The binder covers a patch of a bacterial FHA domain-containing protein that is built mostly from loops. This surface offers exposed backbone around a run of glycine, serine and asparagine residues, with charged side chains and a tyrosine nearby.

Target sequence: MSNEPRLPTLVNQATGERYVLNDPSIKMGRADDNQVILPDDGYASASHARIFWDNGIWWIEDLGSSNGTSVNDQLLTKPHQLAPLDVIKVGRTFFRIE

Starting design, a 93-residue minibinder: GLSLEEALDLFEDRLEENGIDALQEEREQYEVDSPEWRAVNERIASIFQAVFKEMGPYFSSEEEIYAFRNRAREEMPYFDDSNGRSRGHRRRR

A model of the two together, with the target as the first chain:
Amino acid sequence: MSNEPRLPTLVNQATGERYVLNDPSIKMGRADDNQVILPDDGYASASHARIFWDNGIWWIEDLGSSNGTSVNDQLLTKPHQLAPLDVIKVGRTFFRIE
Amino acid sequence: GLSLEEALDLFEDRLEENGIDALQEEREQYEVDSPEWRAVNERIASIFQAVFKEMGPYFSSEEEIYAFRNRAREEMPYFDDSNGRSRGHRRRR
Repeated sequence: MSNEPRLPTLVNQATGERYVLNDPSIKMGRADDNQVILPDDGYASASHARIFWDNGIWWIEDLGSSNGTSVNDQLLTKPHQLAPLDVIKVGRTFFRIE
Repeated sequence: GLSLEEALDLFEDRLEENGIDALQEEREQYEVDSPEWRAVNERIASIFQAVFKEMGPYFSSEEEIYAFRNRAREEMPYFDDSNGRSRGHRRRR
């Protein structure tokens, strides 16, 4: 019997690829030093966005990317508290939080 | 501090000082998505990120920084437009 909360999962909506949020800081971008690497997305910056755990909450922030980061079709205007089923856009790639 | 419109004017000046227009002209010489095109495009993107970082101290909150960056992206679309030199006029408030 599992009494532990399930970690959120980030799901690439085009490919179905899954990334369990098992680190308090998850970087997303084209560069190899990201945890979520988007090598084929020409609209993603090398260091594009970061999902992070802070004070019991998962957040996403834009790292000064060329094209910005969107959640639910709204360009981020500040770090955003993630909720289940949020849809994140980095470059041309869409991810859903499950 | 700077108003949003003053920051956008300064940002445009800083892009020009970093040679953004010459890079756009160079990018136009290459086939879209060729290695040369991508290399120039990456340099353009790097200038954007460097100037965003340099201008951070002009703002007192993350909300102001995001507002500035979002307006800059919307009004100066050098990175994602292969014909960025033909972009529309920057709007003034």

All structures and outcomes here come from computer models of the complex, and none has been measured.

The starting design meets the target mainly through two helices. On helix 3, binder E42 pairs with target R30, while binder Q49 and F52 rest on target G64. On helix 4, binder Y66, R69 and R73 converge on target D62. Every replacement is made in the binder, and each mutant is built on and compared with the current lead, the best design so far.

With D80V, the binder likely ranks alongside the current lead. The loop aspartate only grazes target N67, and valine only grazes target Y43. One marginal contact is traded for another, and the starting design stays in place.

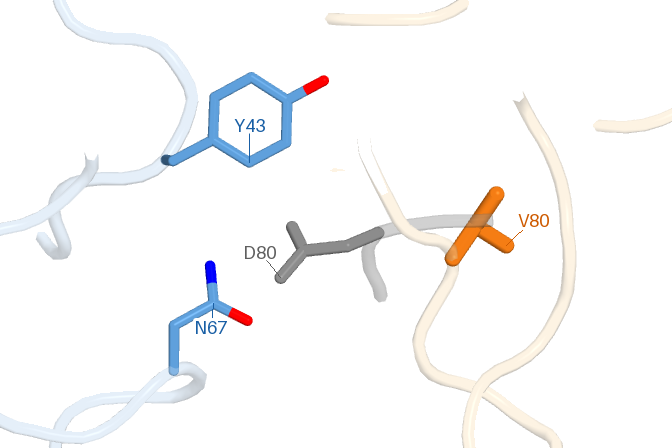
D80V near target Y43 and N67, with the old side chain in gray, the new one in orange and target residues in blue. These views use one predicted model apiece and draw its polar contacts as dashes; some don't hold up in repeat predictions, and the text doesn't count them.

The predicted effect of R69K with D80Y on binding is a large reduction. Binder R69 forms a salt bridge with target D62 and lies against target G64, whereas the mutant cannot be placed reliably. Lysine keeps the charge but lacks arginine's reach and broad hydrogen-bonding tip, which may matter, although the bulky new loop tyrosine could also contribute.

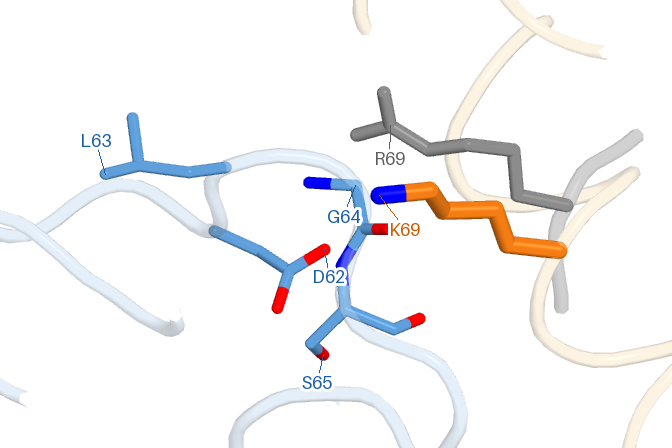
R69K laid onto the earlier design's pose, with target D62, L63, G64 and S65.

If the binder undergoes Y66N, its complex is expected to form far less readily. The tyrosine hydrogen-bonds to the backbone of target D62 and lies across target L76, T77, K78 and P79. Asparagine can make hydrogen bonds but is probably too small to cover this stretch, and no dependable binding arrangement emerges.

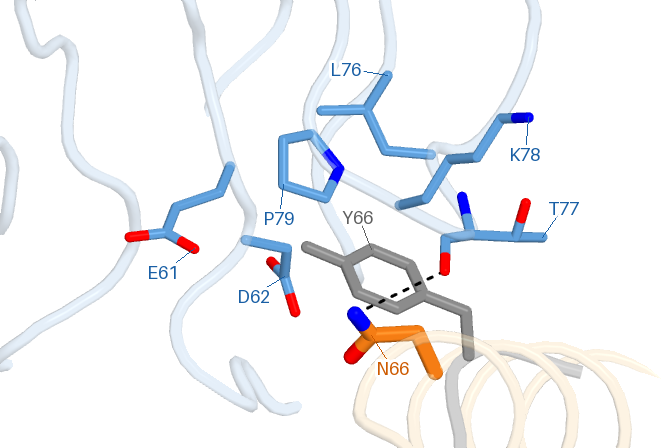
Y66N beside target E61, D62 and L76 through P79.

E42L yields a binder predicted to grip the target far less firmly than the current lead. Leucine cannot reproduce the glutamate's salt bridge with target R30, and the mutant's position on the target becomes uncertain. Helix 3 seems to need that charge pair as an anchor.

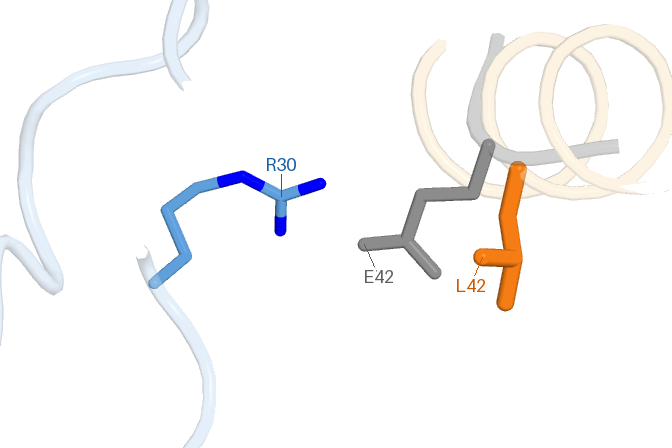
E42L laid onto the earlier design's pose, with target R30.

Carrying I65R, the modelled complex appears far less stable. Binder I65 has no lasting contact with the target and the mutant has no reliable placement, so the contacts do not explain the loss. A long, charged side chain might disturb how helix 4 sits within the binder.

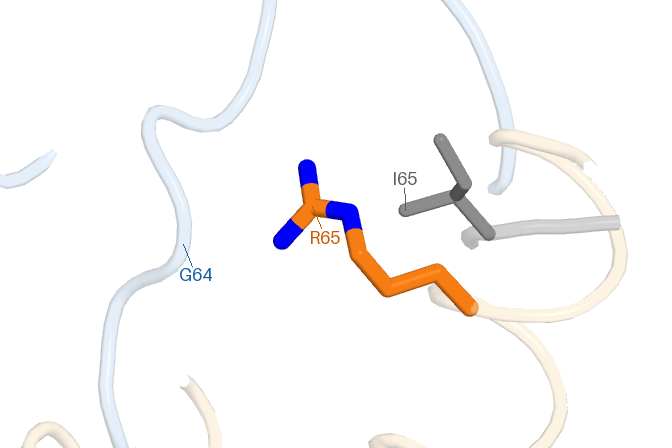
I65R shown with target G64.

With R69N, the binder likely ranks far below the current lead. The short, neutral asparagine cannot form arginine's salt bridge with target D62 and probably falls short of target G64 too. No convincing complex results, which suggests that the starting design depends on this side chain.

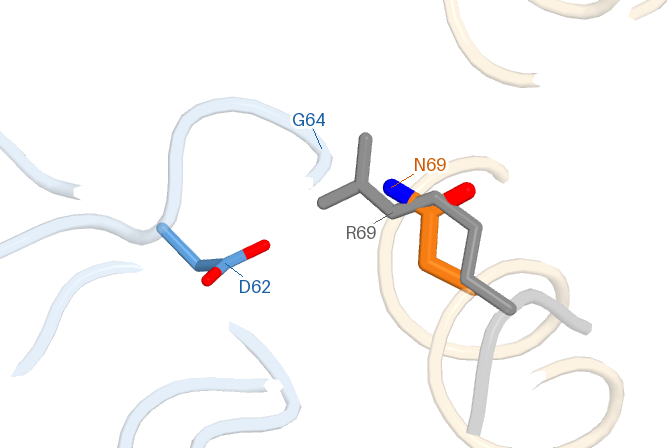
R69N beside target D62 and G64.

The computed effect of E42M on binding is a large reduction. Methionine is flexible and close to glutamate in length, yet it leaves the binder without a settled position. Like leucine, it offers target R30 no negative charge, which points to the salt bridge as the feature that matters.

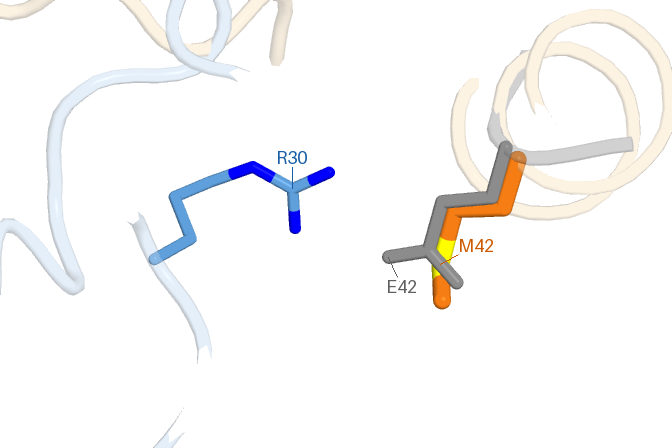
E42M laid onto the earlier design's pose, with target R30.

If the binder undergoes R73M, its complex is predicted to form less readily. This helix 4 arginine pairs with target D62, hydrogen-bonds to the backbone of target S65 and S66, and lies along target S66 through G68. Methionine has length but cannot supply those polar links, a plausible reason why its binding geometry is unresolved.

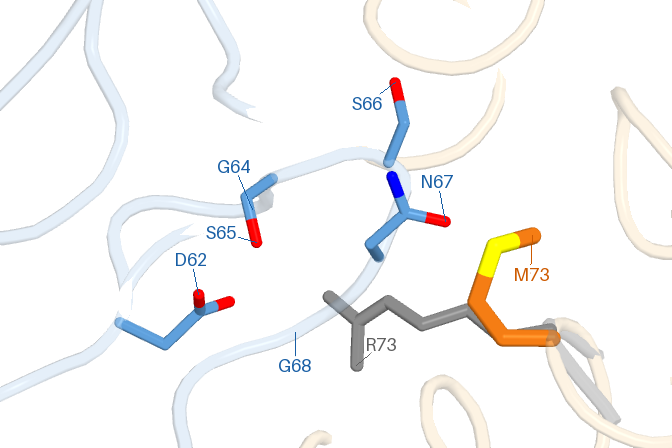
R73M laid onto the earlier design's pose, with target D62 and G64 through G68.

R69S yields a binder expected to hold the target far less firmly. Serine removes both the charge facing target D62 and most of the side chain covering target G64. As with asparagine, a small polar residue appears to be a poor substitute, and the complex is ill defined.

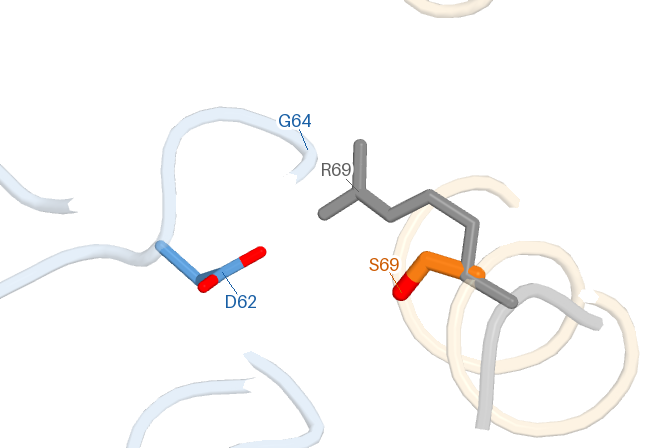
R69S beside target D62 and G64.

Carrying F52S, the complex appears far less stable in the model. The phenylalanine ring rests on target G64, where the absence of a side chain lets a flat group approach the backbone closely. Serine probably leaves that surface uncovered, and the mutant finds no clear seat on the target.

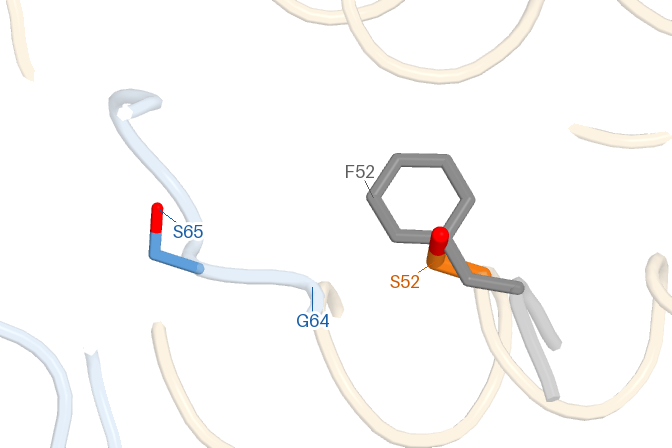
F52S beside target G64 and S65.

With Q49R and R69P, the binder likely ranks far below the current lead. Binder Q49 hydrogen-bonds to the backbone of target G64, and binder R69 pairs with target D62, but the mutant gives no trustworthy structure to compare. Arginine may crowd the glycine and proline may distort helix 4, though their effects cannot be separated.

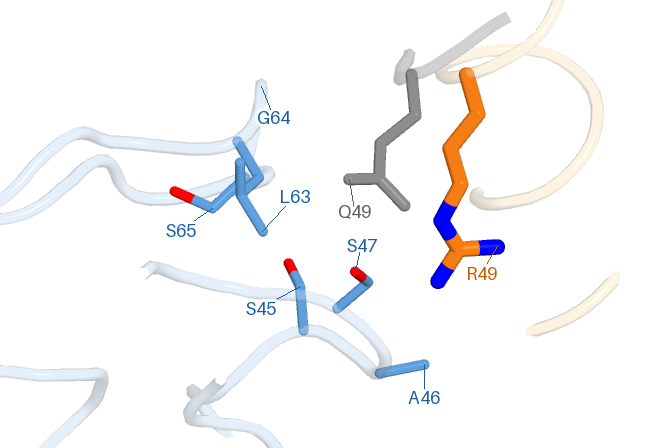
Q49R laid onto the earlier design's pose, with target S45 through S47 and L63 through S65.

The predicted effect of F52Y with E62L is a large reduction in binding. Binder E62 touches target P79 and sits near the like charge of target E61, so leucine might seem a relief, yet the mutant cannot be positioned with confidence. The added tyrosine hydroxyl may fit badly near target G64, or the glutamate may be more useful than it looks.

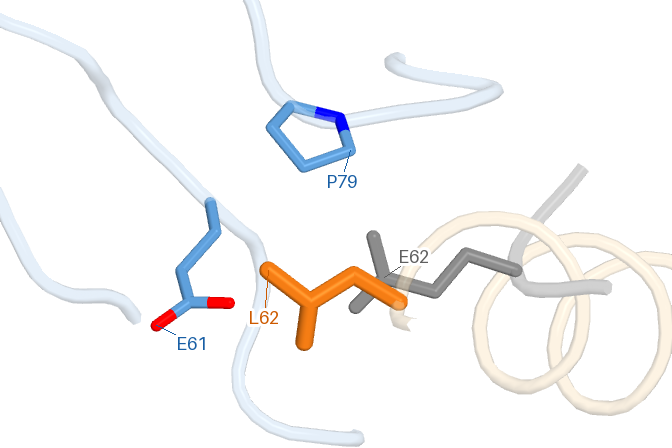
E62L beside target E61 and P79.

If the binder undergoes S46D, its complex is predicted to form far more readily. The serine has no consistent partner, whereas aspartate forms a salt bridge with target R30. It sits one helical turn from binder E42, so two acidic groups can engage the same arginine, probably steadying helix 3. Binder F79 also gains contact with target Y43. This mutant becomes the current lead.

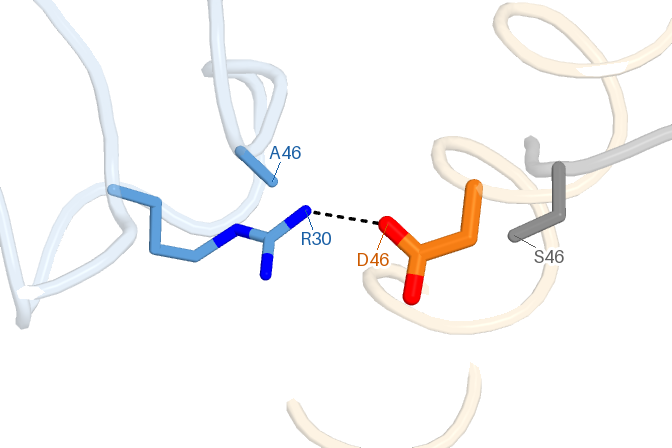
S46D beside target R30 and A46.

R73T yields a binder predicted to grip far less firmly than the current lead. Threonine is too short to replace arginine's links to target D62 and the backbone of target S65 and S66, and its branching suits helices poorly. Even with S46D present, no reliable arrangement emerges, consistent with a need for arginine's polar tip.

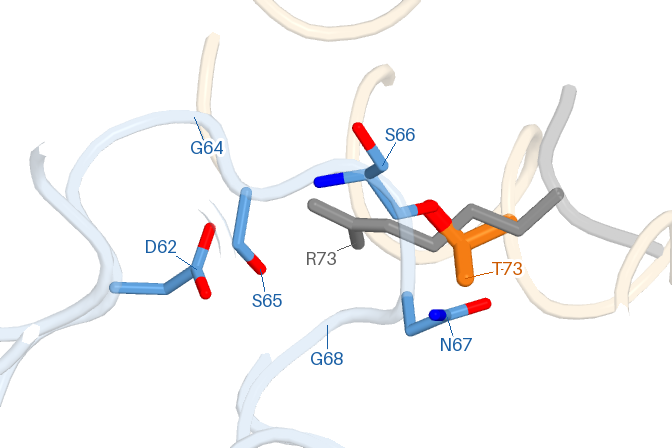
R73T beside target D62 and G64 through G68.

Carrying R38L, the modelled complex appears more stable than that of the current lead. The arginine on helix 3 only brushes target D40, while leucine settles against target Y43. A nonpolar side chain on an aromatic ring probably contributes more than a charge that never pairs properly. R38L joins S46D in the current lead.

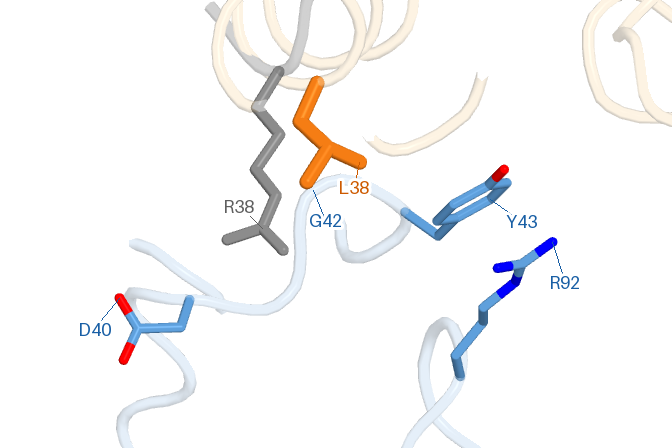
R38L with target D40, G42, Y43 and R92.

With R69M, the binder likely ranks alongside the current lead. Methionine keeps the contact with target G64, although the salt bridge to target D62 disappears and binder R73 loses its hydrogen bond to the backbone of target S66. Nonpolar coverage of the glycine may be enough here. Alternatively, S46D and R38L may cushion the loss, since the earlier mutants at this position lack both. The current lead keeps R69.

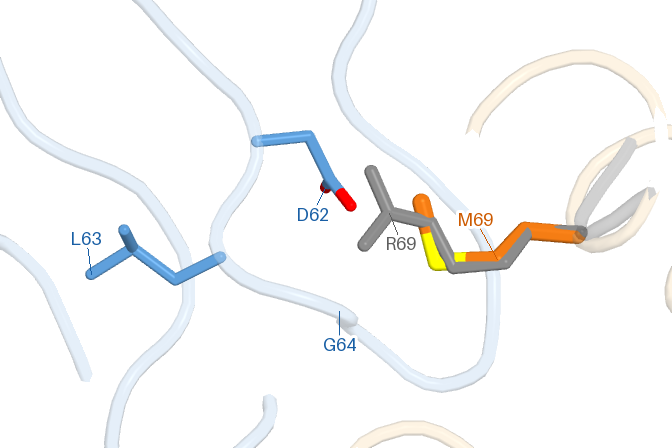
R69M beside target D62, L63 and G64.

The computed effect of F48I with D80V on binding is an improvement. Isoleucine touches target S66 as phenylalanine does, and valine lies against target Y43, whereas the aspartate has no stable contact. Binder S82 gains hydrogen bonds to target K89 and, through its own backbone, to target R92, while the backbone of binder G84 bonds to target Y43. In exchange, binder R73 loses its packing against target S66, and binder F79 leaves target N67.

The binder's loop seems to settle differently. D80V alone is neutral in the starting design and F48I is not tried alone, so neither can take sole credit. Both enter the current lead.

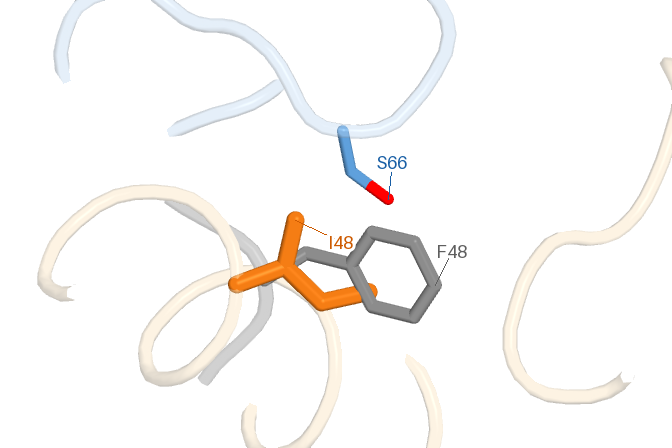
F48I beside target S66.

If the binder undergoes N83G, its complex is expected to form about as readily. Asparagine and glycine both merely skim target Y43 and R92, so this loop side chain appears to contribute little. The current lead keeps N83.

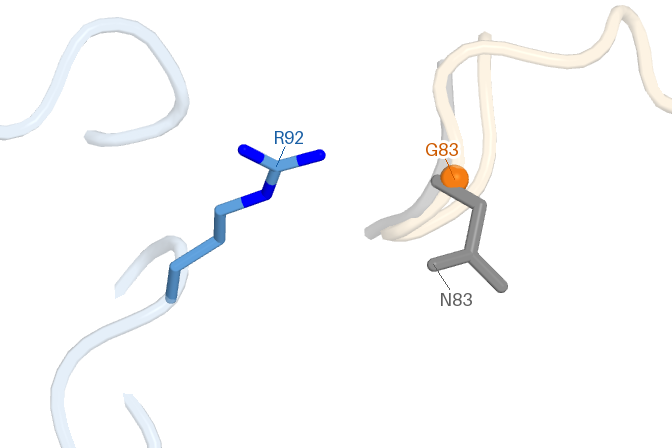
N83G near target R92.

The best design overall carries R38L, S46D, F48I and D80V, and it is predicted to bind far better than the starting design.

Final sequence: GLSLEEALDLFEDRLEENGIDALQEEREQYEVDSPEWLAVNERIADIIQAVFKEMGPYFSSEEEIYAFRNRAREEMPYFVDSNGRSRGHRRRR

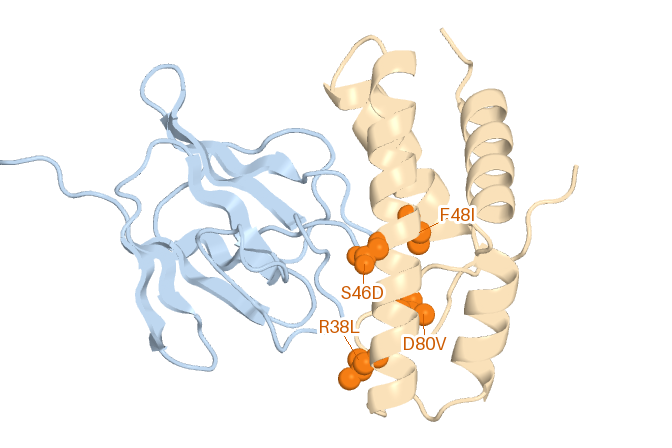
The whole final complex, with the target in pale blue, the binder in pale orange and the side chains that differ from the start as orange spheres.

The predictions favor a binder that meets target R30 with acidic side chains at positions 42 and 46. Along the target loop from D62 to G68, they favor binder F52 covering target G64 and binder R73 linking target D62 with the neighboring backbone, while binder Q49 supplies further backbone hydrogen bonds. Binder Y66 provides a broad ring across target L76 through P79. Binder position 69 suits arginine, with methionine tolerated in a design that already carries S46D and R38L.

Around target Y43, the predictions favor nonpolar contact from binder L38, and from binder V80 when it comes together with I48 beside target S66. They argue against removing the charge at binder position 42 or 73, placing small polar residues at 52, 66 or 69, and putting arginine at 65, even though that position makes no steady contact with the target.